User: The target is a SnoaL-like domain-containing protein from Eubacteriales.

Target sequence: MWIGKNVKPESFAKAFFDAVAAQDAAALIGFFTPDASVRWHCTNECFTAAQYVLANCEYPGDWASEVEHVHSLEEQDLIITVARVWLRQEGRSFHVTSFFHMEGAQITSLDEYWGDDGDAPKWRQDMNIGAPIK

Starting nanobody, numbered sequentially along the chain: QVQLVESGGGLVQAGGSLRLSCAASGLTISTYAVGWFRQAPGKEREFVAAIARSGFTLYADSVKGRFTISRDNSKNTQYLQMNSLKPEDTAVYYCAAMQLGPPPSLPGEVYWGQGTQVTVSS

Predicted starting complex, target first:
């Protein structure tokens, strides 16, 4: 672990999701401590760092990401993000809320809540309830 | 039609080595993540090693430093070199070719081999 480096939450979040979008297994696994775990709560899955990298980064395509929100709770060593992750040419898009539990510049555990981006159900559209955000 | 065929399993004494091979047909392994999983009797299948599409290698903690995954794209074949084998490495070893991505709705695809038995005697 490098001594004296401060973690800037916005820079950390950008670097992390850039690695996700690049599907850069080497960069991504380097964010984690050796004993780190990753939890995908919506599918009830817990991974080691190696398993997470395999599960998250092996779908071919031209991926992109945008970090929409970054919050930090310094006394708790916690960074919370919302990011959009999408395939540029296929219309598949996701939002993920991520809770990064940090030890210095490295992640000791990561809790994530993934959701598909898509249209509201037709029945809600037909009722004209829920105006578009964008 | 996709086929993955493992070979190289067998009986070996603790401390010994084996090299598993997995030959693919019906797909081009360079465009997949490829890897090995194992299942001991009465246990769930578990991850052993993988090569990302980039060529970066990933290992389960229990095999790091002892196992080496590789592939030869010209032969459409992946390999698992297993050194310093222990009785707890005894399992059926399955090769896999995988397209995996973030949840929840991406339709992941995994092709499995038939499995090859590795038995490590004490």
């Amino acid at each position: 672990m490098w001594i004296g480096k401060n973690v800037k939450p916005e820079s950390f979040a950008k670097a992390f999701f850039d690695a996700v979008a690049a599907q850069d297994a080497a960069a991504l696994i380097g964010f984690f401590t050796p004993d780190a775990s990753v939890r995908w709560h919506c599918t009830n899955e817990c991974f080691t760092a190696a398993q997470y990298v395999l599960a998250n980064c092996e779908y071919p395509g031209d991926w992109a990401s945008e970090v929409e929100h970054v919050h930090s709770l310094e006394e708790q060593d916690l960074i919370i993000t919302v990011a959009r992750v999408w395939l540029r040419q296929e219309g598949r898009s996701f939002h993920v809320t991520s809770f990064f539990h940090m030890e210095g510049a490295q992640i000791t555990s990561l809790d994530e809540y993934w959701g598909d981006d898509g249209d509201a159900p037709k029945w809600r559209q037909d009722m004209n309830i829920g105006a578009p955000i964008k | 039609q996709v086929q993955l065929v493992e070979s190289g399993g067998g009986l070996v004494q603790a401390g010994g080595s084996l090299r598993l091979s997995c030959a693919a047909s019906g797909l081009t392994i360079s465009t997949y993540a490829v890897g090995w999983f194992r299942q001991a009797p009465g246990k769930e299948r578990e991850f052993v090693a993988a090569i990302a599409r980039s060529g970066f290698t990933l290992y389960a903690d229990s095999v790091k430093g002892r196992f080496t995954i590789s592939r030869d794209n010209s032969k459409n074949t992946q390999y698992l070199q297993m050194n310093s084998l222990k009785p707890e490495d005894t399992a059926v070893y399955y090769c896999a070719a995988m397209q995996l991505g973030p949840p929840p709705s991406l339709p992941g695809e995994v092709y499995w081999g038939q499995g090859t038995q590795v038995t490590v005697s004490s």

Reply: All structures and binding effects discussed here are computed predictions, not measurements.

User: Is changing the binder's leucine 100 to isoleucine, in CDR3, predicted to improve on the starting design?

Reply: Yes, a large predicted improvement, and this candidate becomes the template. Both side chains rest against the target's Leu54 and Ala55, with backbone hydrogen bonds to its Glu58 and Tyr59. The differences lie nearby: the binder's Pro102 trades target Trp63 for Trp40 and Asn56, its Pro103 trades Trp40 for Phe94, and its Gly101 loses a backbone bond to Ala55. Isoleucine's branching near the backbone may seat the loop more favorably.

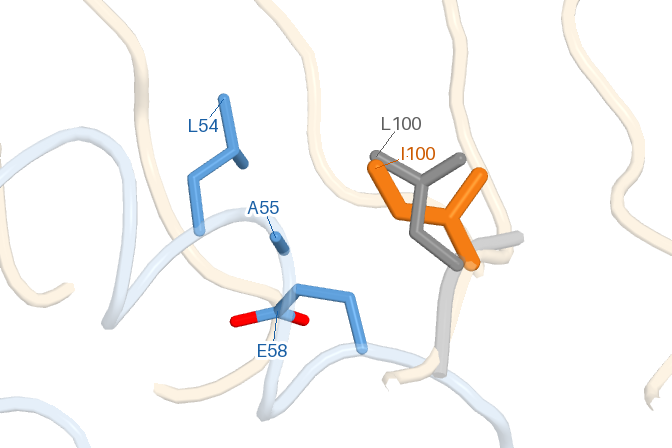
Leucine 100 to isoleucine beside target Leu54, Ala55 and Glu58, with the old side chain gray, the new one orange and target residues blue. These views use one predicted model apiece and draw its polar contacts as dashes; the text counts only contacts that most of the models share.

User: True or false: arginine 53 to histidine, in CDR2, would boost predicted affinity.

Reply: False; predicted affinity falls sharply, and no reliable binding arrangement emerges. The binder's Arg53 forms a salt bridge with target Glu58, hydrogen bonds to Gln23 and the Cys57 backbone, and lies against Pro60. Histidine, shorter and mostly uncharged, probably cannot span that network.

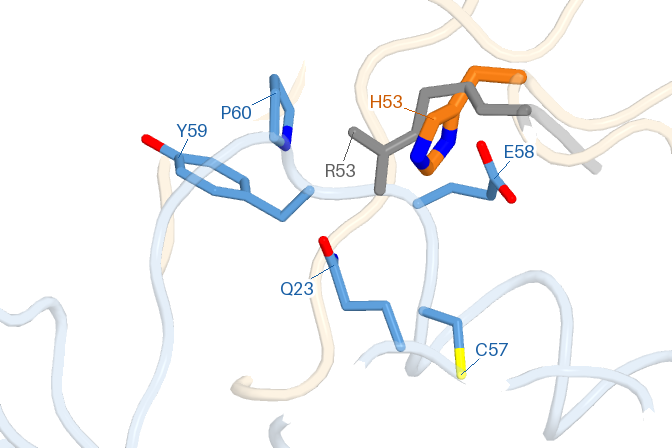
Arginine 53 to histidine, with target Gln23, Cys57, Glu58, Tyr59 and Pro60.

User: Say whether isoleucine 100 to aspartate raises modelled binding.

Reply: It doesn't; it lowers it greatly, leaving the modelled complex uncertain. Aspartate puts a negative charge where isoleucine covers the target's nonpolar Leu54 and Ala55, close to its acidic Glu58. Both lost packing and repulsion could contribute.

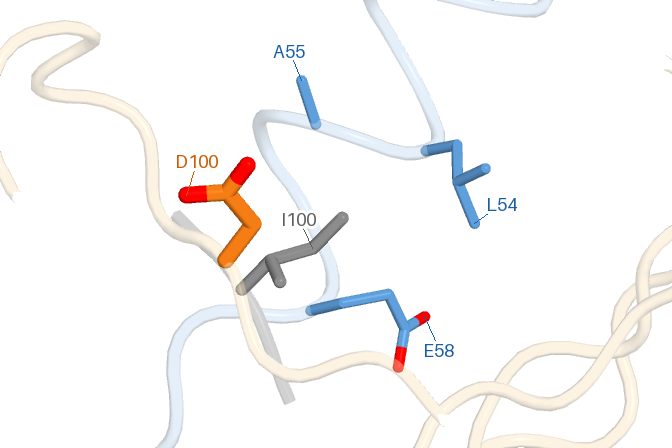
Isoleucine 100 to aspartate, with target Leu54, Ala55 and Glu58.

User: Is the candidate changing alanine 33 to serine, in CDR1, expected to outperform the template?

Reply: No, it is expected to underperform badly, with no dependable placement on the target. The binder's Ala33 sits against target Glu58. Serine adds only a hydroxyl, so the spot may be too tight or unsuited to a polar group, though the contacts don't settle this.

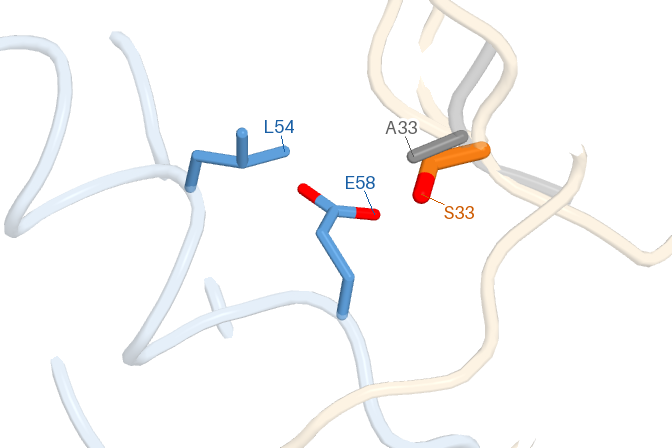
Alanine 33 to serine, with target Leu54 and Glu58.

User: Is predicted binding enhanced by arginine 53 to lysine?

Reply: No, it is greatly diminished in the prediction. Lysine still touches target Glu58 and makes hydrogen bonds involving the backbone, but loses the salt bridge and the links to Gln23, Cys57 and Pro60. Elsewhere, the binder's Gly101 regains its bond to target Ala55, while its Phe47 leaves Gln51. Positive charge alone seems unable to replace arginine's forked, hydrogen-bonding tip.

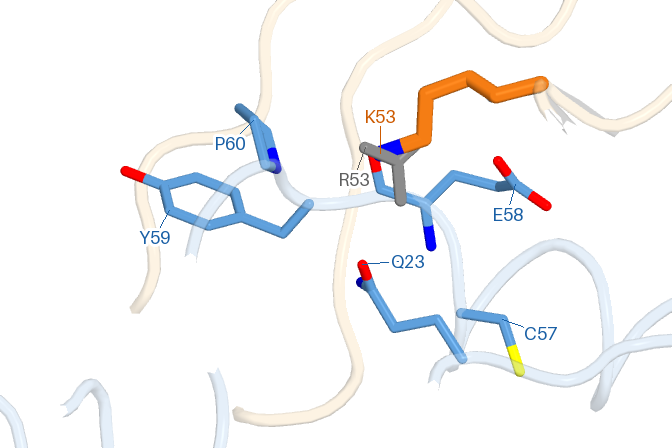
Arginine 53 to lysine, with target Gln23, Cys57, Glu58, Tyr59 and Pro60.

User: Can leucine 106 to valine, in CDR3, be regarded as beneficial for modelled binding?

Reply: No, it is predicted to be detrimental. Leucine nestles against the target's aromatic Tyr59, Trp63 and Phe94. Valine, one carbon shorter, no longer reaches Trp63, which likely leaves this hydrophobic patch underfilled.

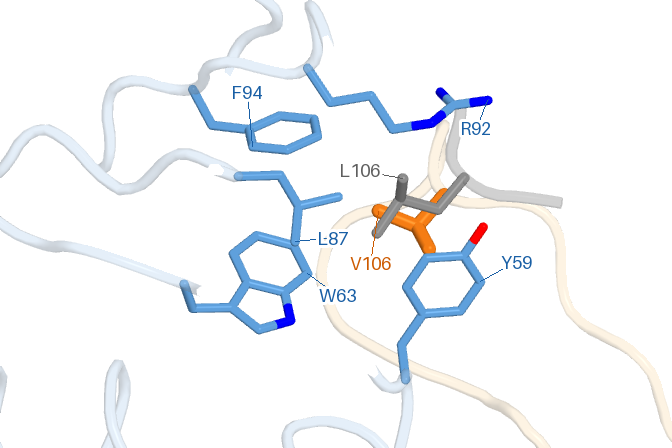
Leucine 106 to valine, with target Tyr59, Trp63, Leu87, Arg92 and Phe94.

User: Is serine 105 to arginine, in the same loop, predicted to improve on the template?

Reply: No, a big step backward, with the predicted docking now in doubt. Serine hydrogen bonds to target Asp116 and, through its backbone, to target Arg92. Arginine could in principle pair with Asp116, but it may be too bulky here or be repelled by Arg92.

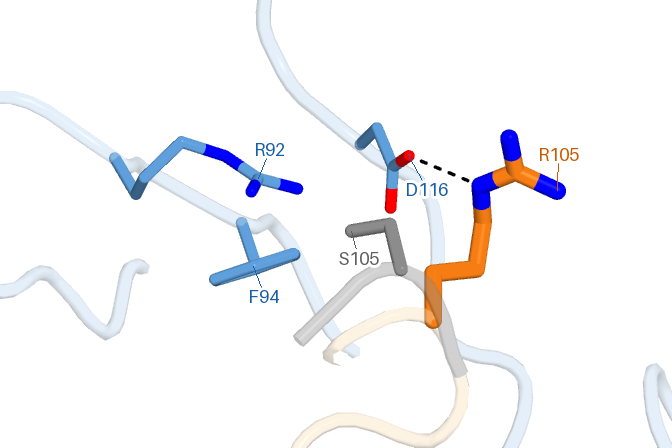
Serine 105 to arginine, with target Arg92, Phe94 and Asp116.

User: True or false: arginine 53 to tyrosine would boost computed affinity.

Reply: False; computed affinity drops steeply, and no trustworthy complex results. Tyrosine's hydroxyl can hydrogen bond, but its neutral ring cannot form arginine's salt bridge to target Glu58, a likely part of the loss.

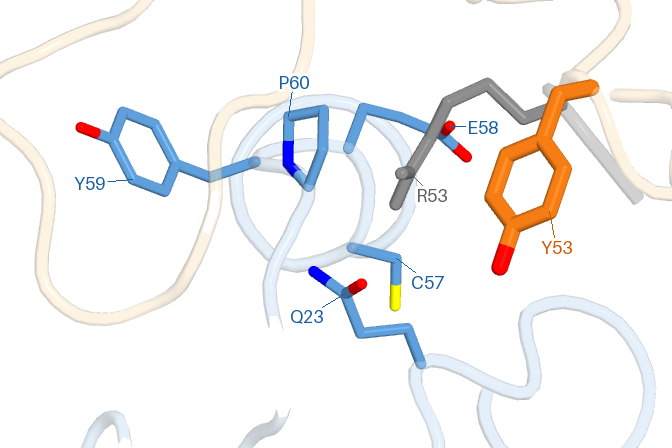
Arginine 53 to tyrosine, laid onto the earlier design's pose, with target Gln23, Cys57, Glu58, Tyr59 and Pro60.

User: Say whether arginine 53 to serine raises predicted binding.

Reply: It doesn't; predicted binding is far weaker, and the nanobody's position is unresolved. Serine should avoid any crowding, yet presumably lacks the reach and charge to hold target Gln23, Cys57 and Glu58 together.

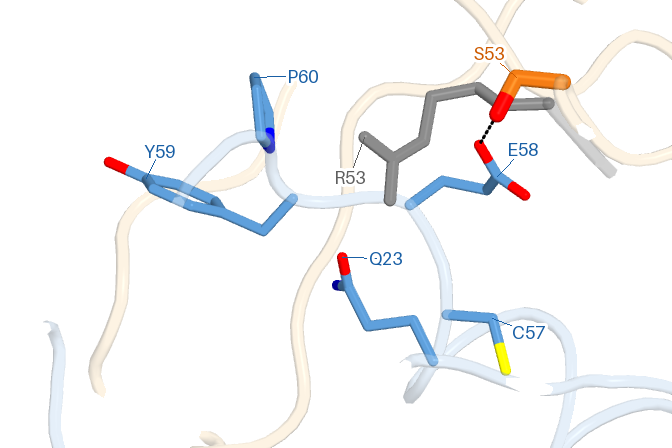
Arginine 53 to serine, with target Gln23, Cys57, Glu58, Tyr59 and Pro60.

User: Does the candidate changing glutamine 99 to arginine, in CDR3, outperform the template in modelled binding?

Reply: Yes, it outperforms in the model and becomes the template. Both residues lean on target Pro60, and no new salt bridge appears, so the contacts don't explain the gain.

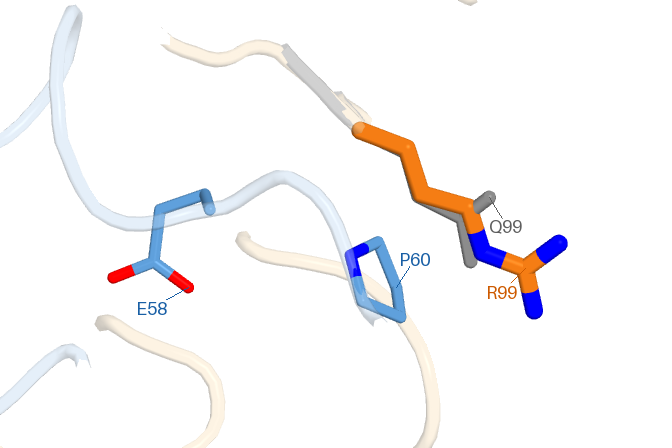
Glutamine 99 to arginine, with target Glu58 and Pro60.

User: Is predicted binding enhanced by proline 103 to alanine, also in CDR3?

Reply: Yes, it is predicted to be enhanced, and the substitution joins the template. Alanine keeps proline's contact with target Phe94 but gives up Trp114. The binder's Pro107 now meets target Arg92, while its Ser105 loses hydrogen bonds to that residue. Removing the rigid ring may let the loop settle better, although this mixed exchange offers no clear explanation.

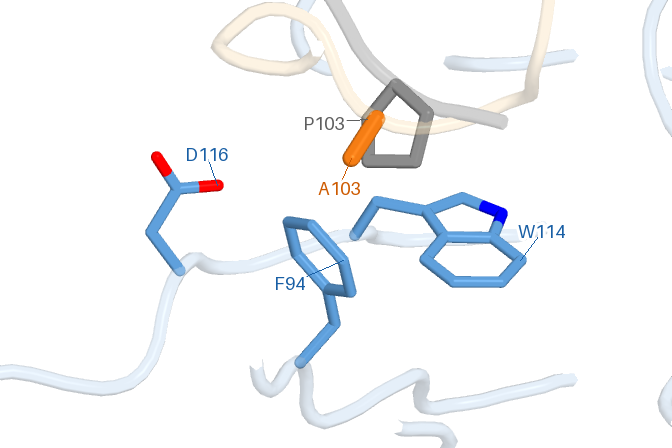
Proline 103 to alanine, with target Phe94, Trp114 and Asp116.

User: Can alanine 52 to leucine, in CDR2, be regarded as beneficial for computed binding?

Reply: Yes, it is computed to be beneficial and is carried forward in the template. Alanine only grazes the target's Ala25 and Glu58, whereas leucine makes firm contact with Glu58. It probably fills spare room alongside the glutamate that the binder's Arg53 holds.

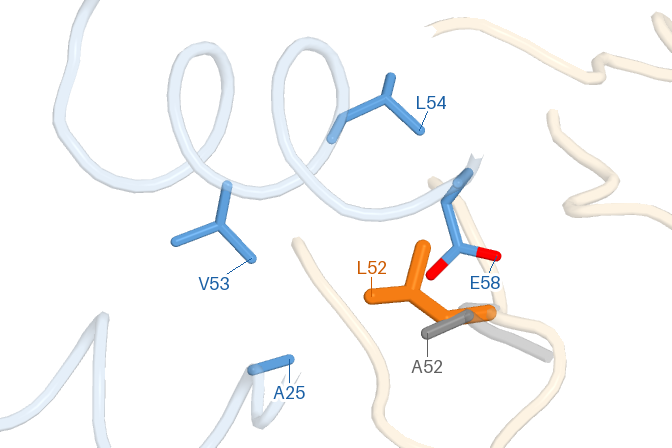
Alanine 52 to leucine, with target Ala25, Val53, Leu54 and Glu58.

User: On this template, is arginine 53 to lysine a predicted improvement?

Reply: No, a clear step backward in the prediction. Lysine merely brushes target Glu58 and Pro60, with none of arginine's hydrogen bonds and no salt bridge. A new contact between the binder's Leu106 and target Arg92 apparently fails to compensate.

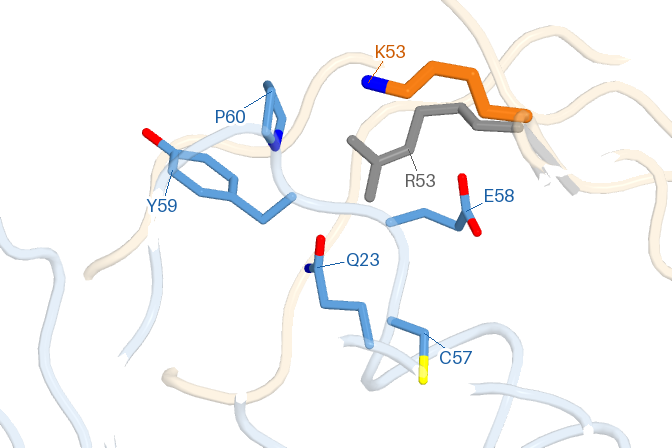
Arginine 53 to lysine on the updated template, with target Gln23, Cys57, Glu58, Tyr59 and Pro60.

User: True or false: reverting arginine 99 to glutamine would boost expected affinity.

Reply: False; expected affinity stays about level, and the template keeps arginine. Either side chain rests on target Pro60. Arginine's earlier advantage isn't evident with the binder's Ala103 and Leu52 in place, so it may depend on context or be less robust than it seemed.

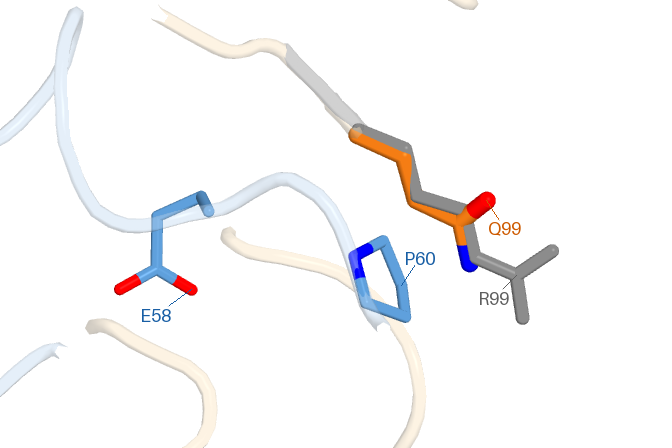
Arginine 99 to glutamine, with target Glu58 and Pro60.

User: Say whether glycine 101 to glutamate, in CDR3, raises modelled binding.

Reply: It doesn't; modelled binding falls a long way, with no convincing fit. Glycine only skims the target's Ala55, Asn56 and Tyr59. There may be no room for a charged side chain, or the loop may need glycine's backbone freedom.

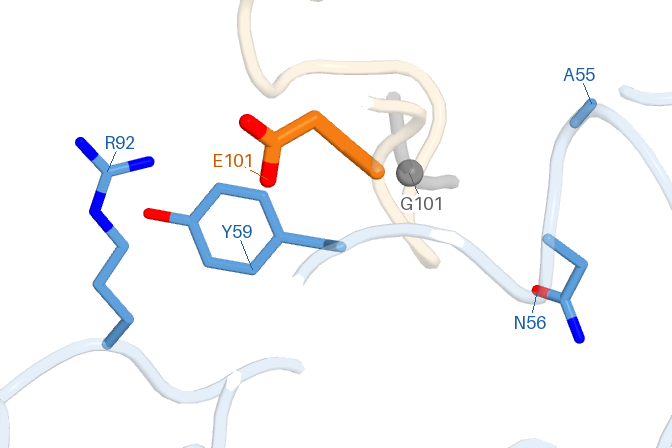
Glycine 101 to glutamate, with target Ala55, Asn56, Tyr59 and Arg92.

User: Is the candidate changing arginine 53 to phenylalanine predicted to outperform the template?

Reply: No, it is predicted to underperform by a wide margin. Phenylalanine keeps the backbone hydrogen bond and packing with target Glu58, but loses the salt bridge and the contacts with Gln23, Cys57 and Pro60. As with the other replacements, the missing polar network is the likely cause.

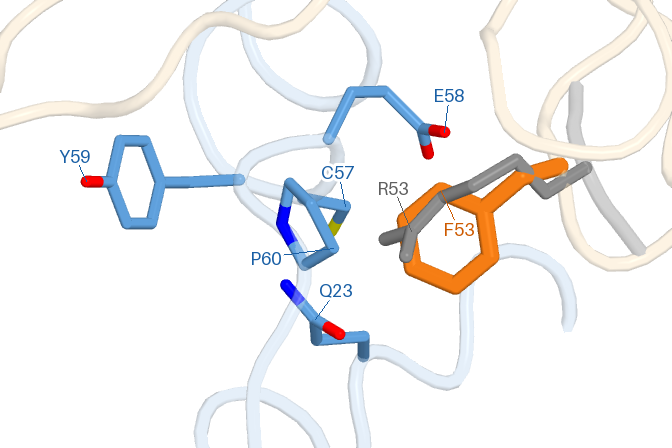
Arginine 53 to phenylalanine, with target Gln23, Cys57, Glu58, Tyr59 and Pro60.

User: Which design is best overall, and what does this target want from a binder?

Reply: The best carries alanine 52 to leucine, glutamine 99 to arginine, leucine 100 to isoleucine and proline 103 to alanine. It is predicted to bind far better than the starting nanobody, with a confidently modelled interface.

Final sequence: QVQLVESGGGLVQAGGSLRLSCAASGLTISTYAVGWFRQAPGKEREFVAAILRSGFTLYADSVKGRFTISRDNSKNTQYLQMNSLKPEDTAVYYCAAMRIGPAPSLPGEVYWGQGTQVTVSS

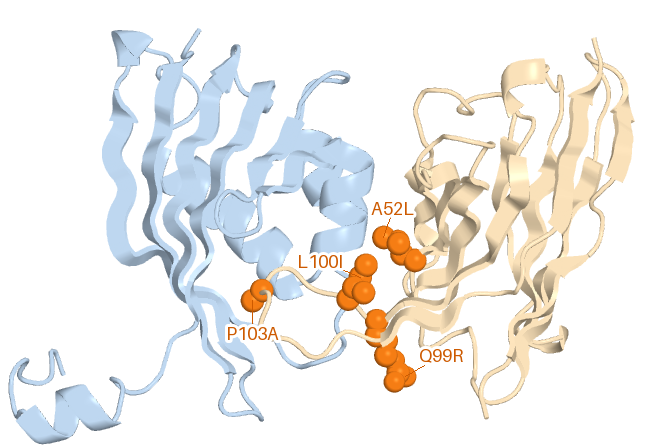
The whole final complex, with the target pale blue, the binder pale orange and the side chains that differ from the start as orange spheres.

The predictions favor surrounding target Glu58 with the binder's Arg53 for polar bonding, Leu52 for packing and a small, nonpolar Ala33. They also favor hydrophobic cover for target Leu54, which the binder's Ile100 shares with its untested Phe47, Ala50, Leu58 and Met98.

Further along CDR3, they favor glycine at 101, alanine over proline at 103, a compact serine at 105 to bond with target Asp116, and leucine at 106 to reach the target's Tyr59, Trp63 and Phe94. Position 99 accepts arginine or glutamine.

They argue against replacing the binder's Arg53, even with lysine, adding a hydroxyl at 33, shortening the side chain at 106, or placing acidic residues at 100 or 101 or an arginine at 105.